Q: A phenylalanine sits among arginines at this site on YybR, a putative HTH-type transcriptional regulator from Actinomycetes.

The target sequence is: MSDPVWNVMLATCPSRTSLARVANKWTAMIVIALSDGAARFGAIRDRVGGISAKVLAETLRDLERDGLLTRKAYDEMPPRVEYDLTPLGLTLREPLTALGRWAETHIAEVLAARDEYDRR

The starting 69-residue minibinder is: SVEDLLEFIFEGFKPDEIAEILAELYKELGFDDPADFILKVEEYQEKHGYDEDEVEAILDDFLEKIEKR

Predicted structure:
């Protein structure tokens, strides 16, 4: 009896839901923002330029539901919560950082191609 | 209800005033996670069709008020 093999190319494979999560640009930026340690909601929003409070709140809940980050309560006045990557979430740091680097390295080429396309 | 309070606040006050009132409500209701409160405000906003940009500006101001205290 063989164990099932997960395959993102299959329409019914649940691994597609994880792939879709991590293909979200806000996920990549949030993971990168948390790579140096836990952070408060406002700090994450400041680090991820352009994310709305709504999208950040929804994305943090989705990542928590998937076990990629967790909330840490701090005993302060006033009390507050920080978010931190779980060990599973940390496994995403390298692949998502690599994607960010690709985008940064090649954006000038992409923009030049886009301009050429748009002139037609 | 919380929805009734949010309706009173959003319809009765200017945006600058709303953020301060939301910050006070956040503390009075015992929230410790801004994401929980923001999601409740967004549920209310979606039902009532308020201007998304105006609500986002109010929530930005709200976050600044609760984190600077």
């Amino acid at each position: 009896m063989s164990d099932p093999v997960w395959n993102v190319m299959l329409a019914t494979c649940p691994s597609r839901t994880s792939l879709a999560r991590v293909a979200n640009k806000w996920t990549a930026m949030i993971v990168i923002a948390l790579s140096d340690g836990a952070a408060r909601f406002g700090a994450i929003r400041d680090r991820v330029g352009g994310i709305s409070a709504k999208v950040l709140a929804e994305t943090l809940r989705d990542l928590e539901r998937d076990g990629l980050l967790t909330r840490k309560a701090y005993d302060e006045m006033p009390p507050r919560v920080e978010y931190d990557l779980t060990p599973l979430g940390l496994t995403l740091r390298e692949p998502l950082t690599a994607l960010g680097r690709w985008a940064e390295t090649h954006i000038a080429e992409v923009l030049a191609a886009r301009d050429e396309y748009d002139r037609r | 209800s919380v929805e009734d309070l949010l309706e009173f606040i959003f319809e009765g006050f200017k945006p600058d005033e709303i953020a301060e009132i939301l910050a006070e409500l956040y503390k009075e209701l015992g929230f410790d996670d801004p994401a929980d409160f923001i999601l409740k405000v967004e549920e209310y906003q979606e039902k009532h069709g308020y201007d998304e940009d105006e609500v986002e500006a109010i929530l930005d101001d709200f976050l600044e008020k609760i984190e600077k205290r």

How do they meet?

A: Every structure and outcome here is a computational prediction, with no measurement behind it. Binder P34, A35 and I38 in helix 3, and L63 in helix 4, surround that phenylalanine, F41. Nearby, binder aspartates form salt bridges with target R45, R61 and R71.

Q: Is L63A a gain, a loss or neutral for binding?

A: A predicted gain, and it becomes the running best. Leucine rests against target F41, whereas alanine meets target R45. Binder D60 gains hydrogen bonds to target R45 and A53, although binder E46 loses its salt bridge to target K54. The smaller side chain may let helix 4 settle closer.

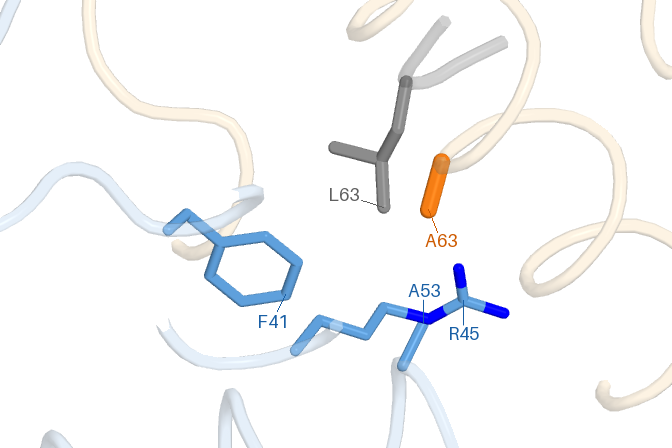
L63A, with the old side chain gray, the new one orange, and target F41, R45 and A53 blue. The close-ups each come from a single predicted structure, whose polar contacts are dashed; some don't hold up in repeat predictions, and the text doesn't count them.

Q: Is E67D an upgrade over the running best?

A: No, it's predicted to be a sideways move, so E67 stays. Either acid in helix 4 pairs with target R40. The shorter aspartate loses a hydrogen bond to the backbone of target G42 and lies near the like-charged target D46, apparently at little net cost.

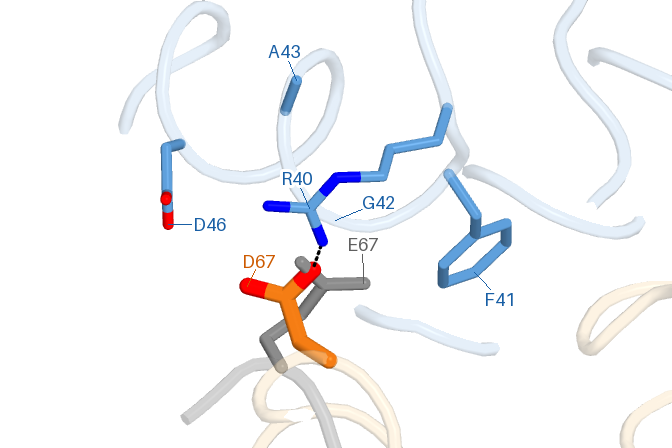
E67D beside target R40, G42 and D46.

Q: Do A35G and E67R disrupt association with the target?

A: Yes, predicted association is severely disrupted, and no reliable bound arrangement emerges. Glycine removes the methyl group that touches target F41 and A57 and may loosen helix 3, while arginine could repel target R40. Either mutation could be responsible.

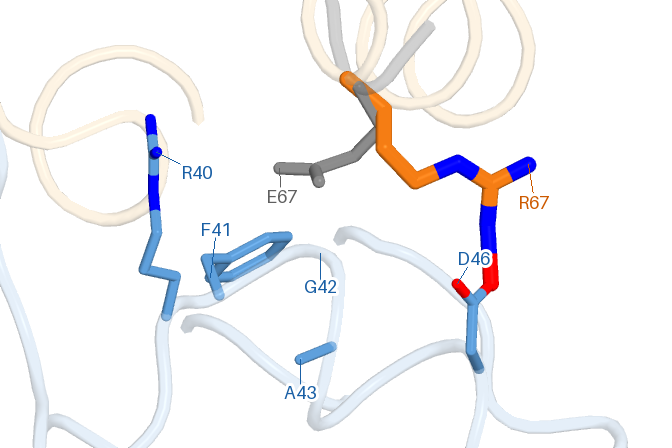
E67R beside target R40, G42 and D46.

Q: How would you label E42I with E64D: gain, loss or neutral?

A: A computed gain, and both carry forward. In helix 3, isoleucine keeps the contact with target K54 and adds target E58, placing an uncharged group beside that acid. In helix 4, glutamate only grazes target R45, whereas aspartate forms a salt bridge with it. Both plausibly help, but their contributions aren't separated.

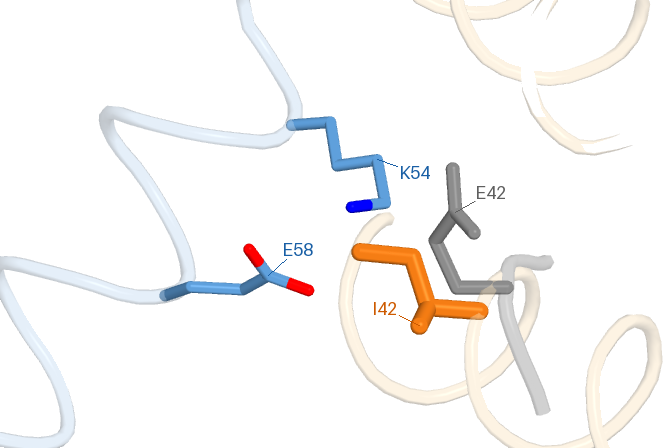
E42I beside target K54 and E58.

Q: Is I38V with D60H an upgrade?

A: No, it's a large predicted downgrade. Valine retains isoleucine's contacts with target F41, A53 and A57. Histidine, however, gives up aspartate's salt bridge to target R45 and its hydrogen bond to the backbone of A53. That makes D60H the likelier cause, though this design doesn't isolate it.

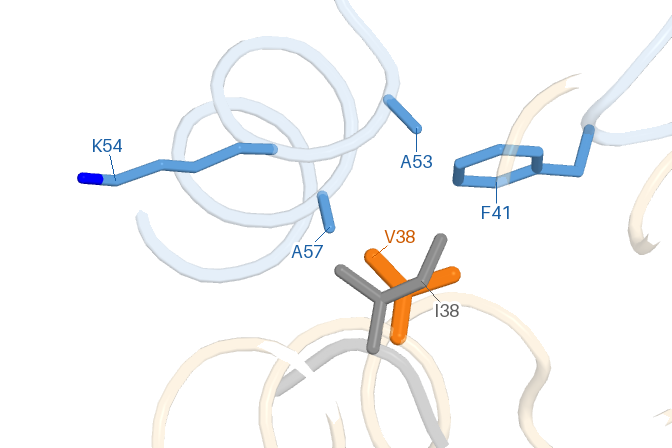
I38V beside target F41, A53 and A57.

Q: Do D33F and P34I disrupt association?

A: Yes, heavily, in the prediction. D33, in the binder loop before helix 3, pairs with target R71 and hydrogen-bonds to target Y83. Phenylalanine lies against target R71 and V81 but supplies neither bond. Isoleucine still touches target F41, although losing proline's rigidity at the start of the helix may also matter.

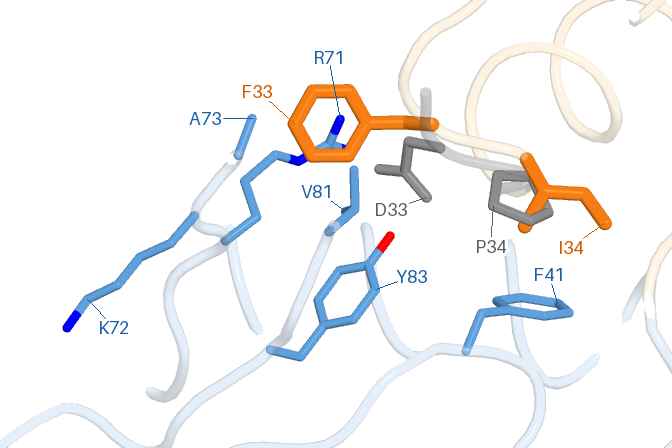
D33F and P34I beside target F41, R71, V81 and Y83.

Q: Gain, loss or neutral for A35D with E67T?

A: A large predicted loss. Aspartate gains a hydrogen bond to target Y83 but leaves target F41 and sits near target E64. A charge probably suits this snug spot less well than a methyl group. Threonine, like the glutamate before it, touches target G42, and its share of the loss is unknown.

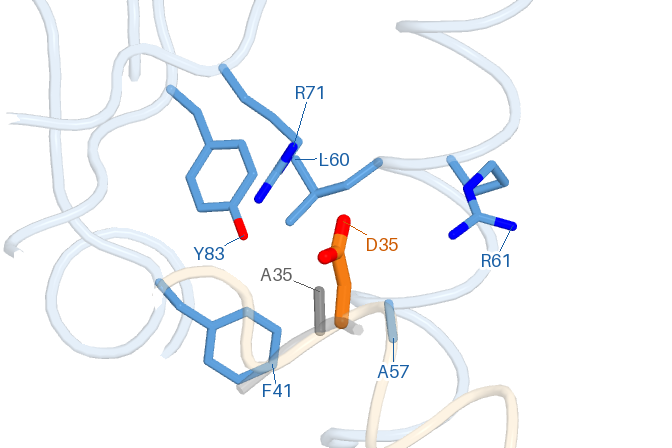
A35D beside target F41, A57 and Y83.

Q: Do I42N and L59W upgrade the running best?

A: No, the modelled downgrade is steep, leaving the binder's placement uncertain. Asparagine is polar and less comfortable in a helix, so it may forfeit isoleucine's packing against target K54 and E58. Binder L59, in helix 4, only brushes target A53 and K54, and tryptophan might be too bulky there.

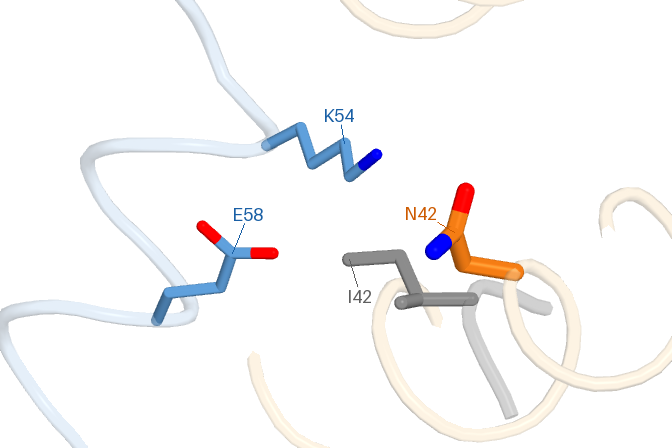
I42N beside target K54 and E58.

Q: Is association disrupted when I42N comes with D33I?

A: Yes, it's expected to suffer badly, and there are no trustworthy new contacts to inspect. Isoleucine cannot reproduce aspartate's polar bonds to target R71 and Y83. Both designs containing I42N fare poorly, but neither tests it alone.

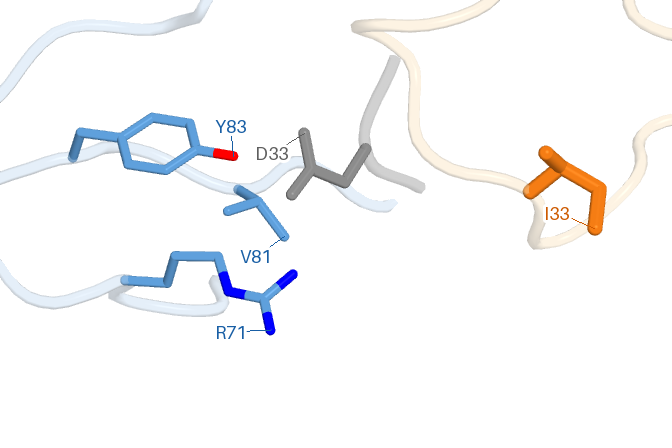
D33I laid onto the earlier design's pose, beside target R71, V81 and Y83.

Q: Which label fits P34M with D60V?

A: Loss, and a large one by prediction, with no convincing docked structure. Methionine replaces the proline resting on target F41, and valine removes the carboxylate that engages target R45 and A53. That echoes D60H, though a second mutation again clouds the cause.

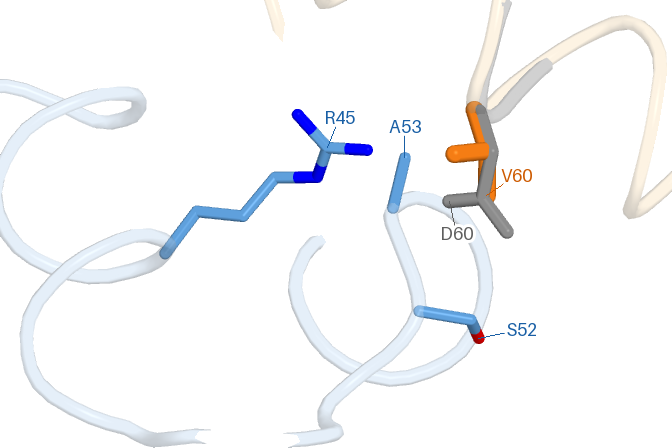
D60V laid onto the earlier design's pose, beside target R45, S52 and A53.

Q: Is E56D with D64Q an upgrade?

A: No, it's a predicted downgrade. In helix 4, E56 hydrogen-bonds to target S52, while the shorter aspartate merely skims target K54. Neutral glutamine loses D64's salt bridge to target R45. Reach may matter at the first position and charge at the second.

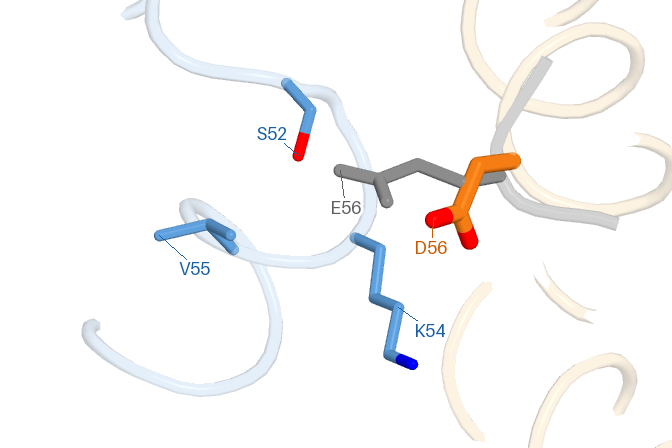
E56D beside target S52, K54 and V55.

Q: Does D60Y alone disrupt association?

A: Yes, computed association is greatly weakened. Tyrosine keeps a backbone hydrogen bond with target R45 but loses the salt bridge, along with the contacts to target S52 and A53. New salt bridges elsewhere don't compensate. This single mutation, consistent with the histidine and valine designs, suggests that the position needs a compact acid.

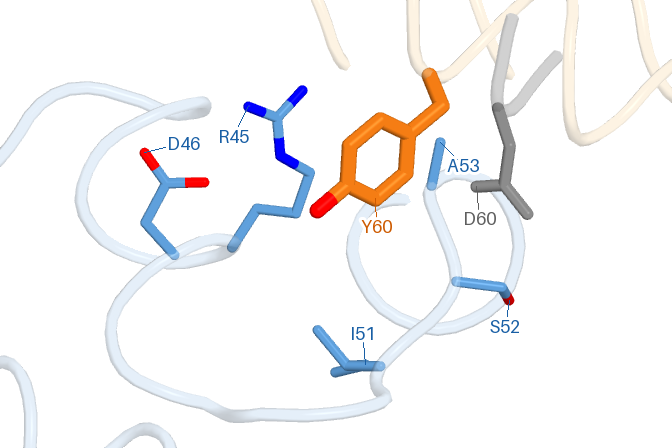
D60Y beside target R45, S52 and A53.

Q: Is D36T with D64F a gain, a loss or neutral?

A: A large modelled loss. Binder D36, in helix 3, pairs with target R71, as D64 does with target R45. Each replacement makes only glancing contact with its arginine, so the missing charge pairs are the probable cause.

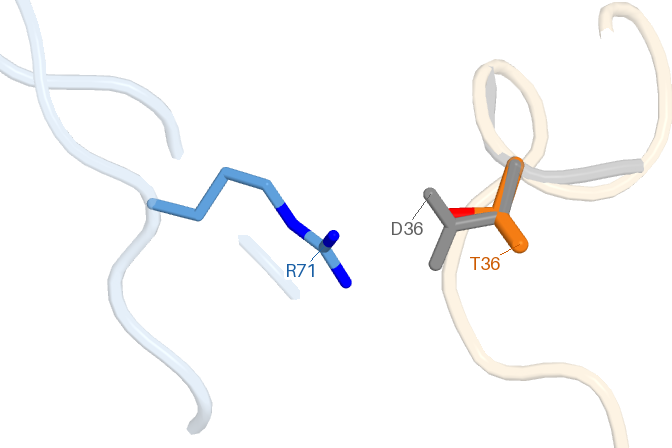
D36T beside target R71.

Q: Is L39V with E56S a step up from the running best?

A: No, it's a predicted step down. Leucine in helix 3 spans target A57, E58 and R61, while valine no longer reaches E58. Serine loses glutamate's hydrogen bond to target S52. Both side chains may simply be too short.

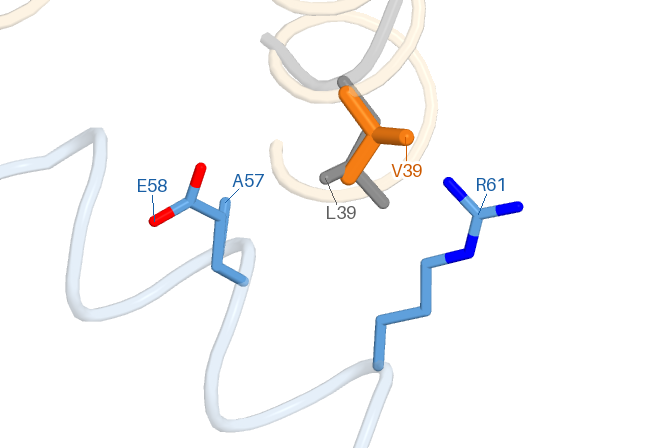
L39V beside target A57, E58 and R61.

Q: Do L5D and D32V disrupt association?

A: No, predicted association is promoted, and this design becomes the running best. Binder position 5, in helix 1, has no lasting target contact with either residue. In the loop, aspartate touches target P79 and V81, while valine touches only P79. These contacts don't explain the gain.

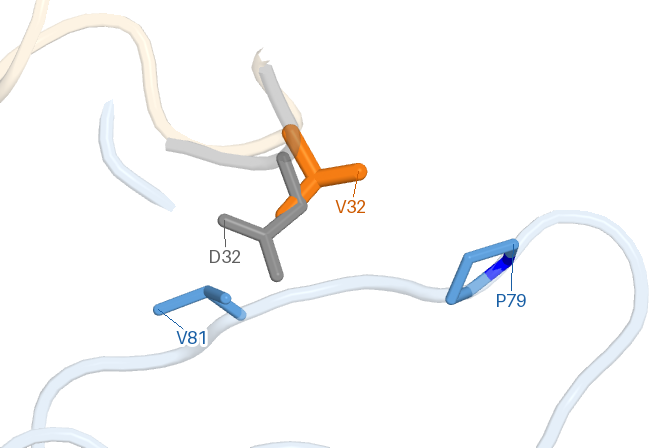
D32V beside target P79 and V81.

Q: Gain, loss or neutral for K40D with A57K?

A: A predicted loss. These binder positions, in helices 3 and 4, make no consistent target contact before or after. Binder E67 gains a salt bridge to target R45 but also approaches the acidic target D46. The cause is unclear and may be indirect.

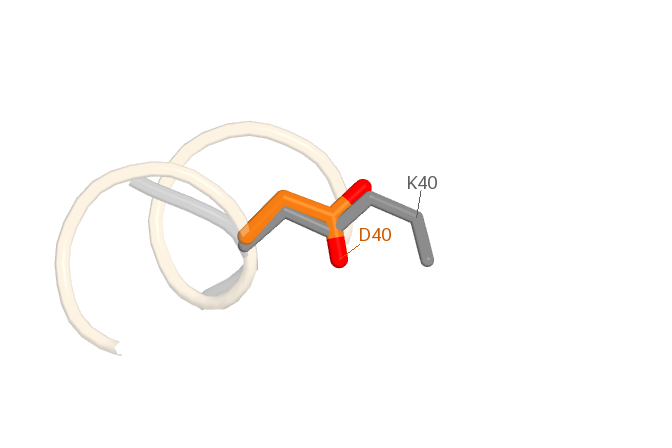
K40D, with no target residue close enough to be drawn.

Q: Which design is best overall?

A: The one carrying L5D, D32V, E42I, L63A and E64D. It is predicted to bind far better than the start, with a confidently modelled interface.

Its sequence is: SVEDDLEFIFEGFKPDEIAEILAELYKELGFVDPADFILKVIEYQEKHGYDEDEVEAILDDFADKIEKR

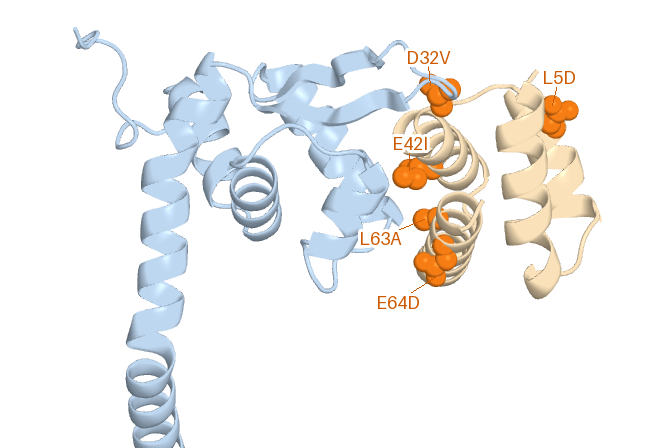
The final complex, with the target pale blue, the binder pale orange and side chains that differ from the start as orange spheres.

Q: What does this target want from a binder?

A: The predictions favor a close-fitting nonpolar center bordered by acids. Binder P34, A35 and I38 cover target F41, while L39 and I42 lie along the target helix bearing K54, A57 and E58. At binder position 63, alanine does better than leucine.

Around that center, they favor binder D60 and D64 facing target R45, D33 and D36 facing target R71, and a glutamate at 56 to reach target S52. The case for D60 is clearest, since the others rest on paired mutations. Binder position 67 accepts either acid beside target R40.

They disfavor trading the arginine-facing aspartates for uncharged side chains, even large ones that still make contact. With less certainty about individual causes, they also argue against glycine or charge at binder position 35, shorter side chains at 39 and 56, and asparagine at 42.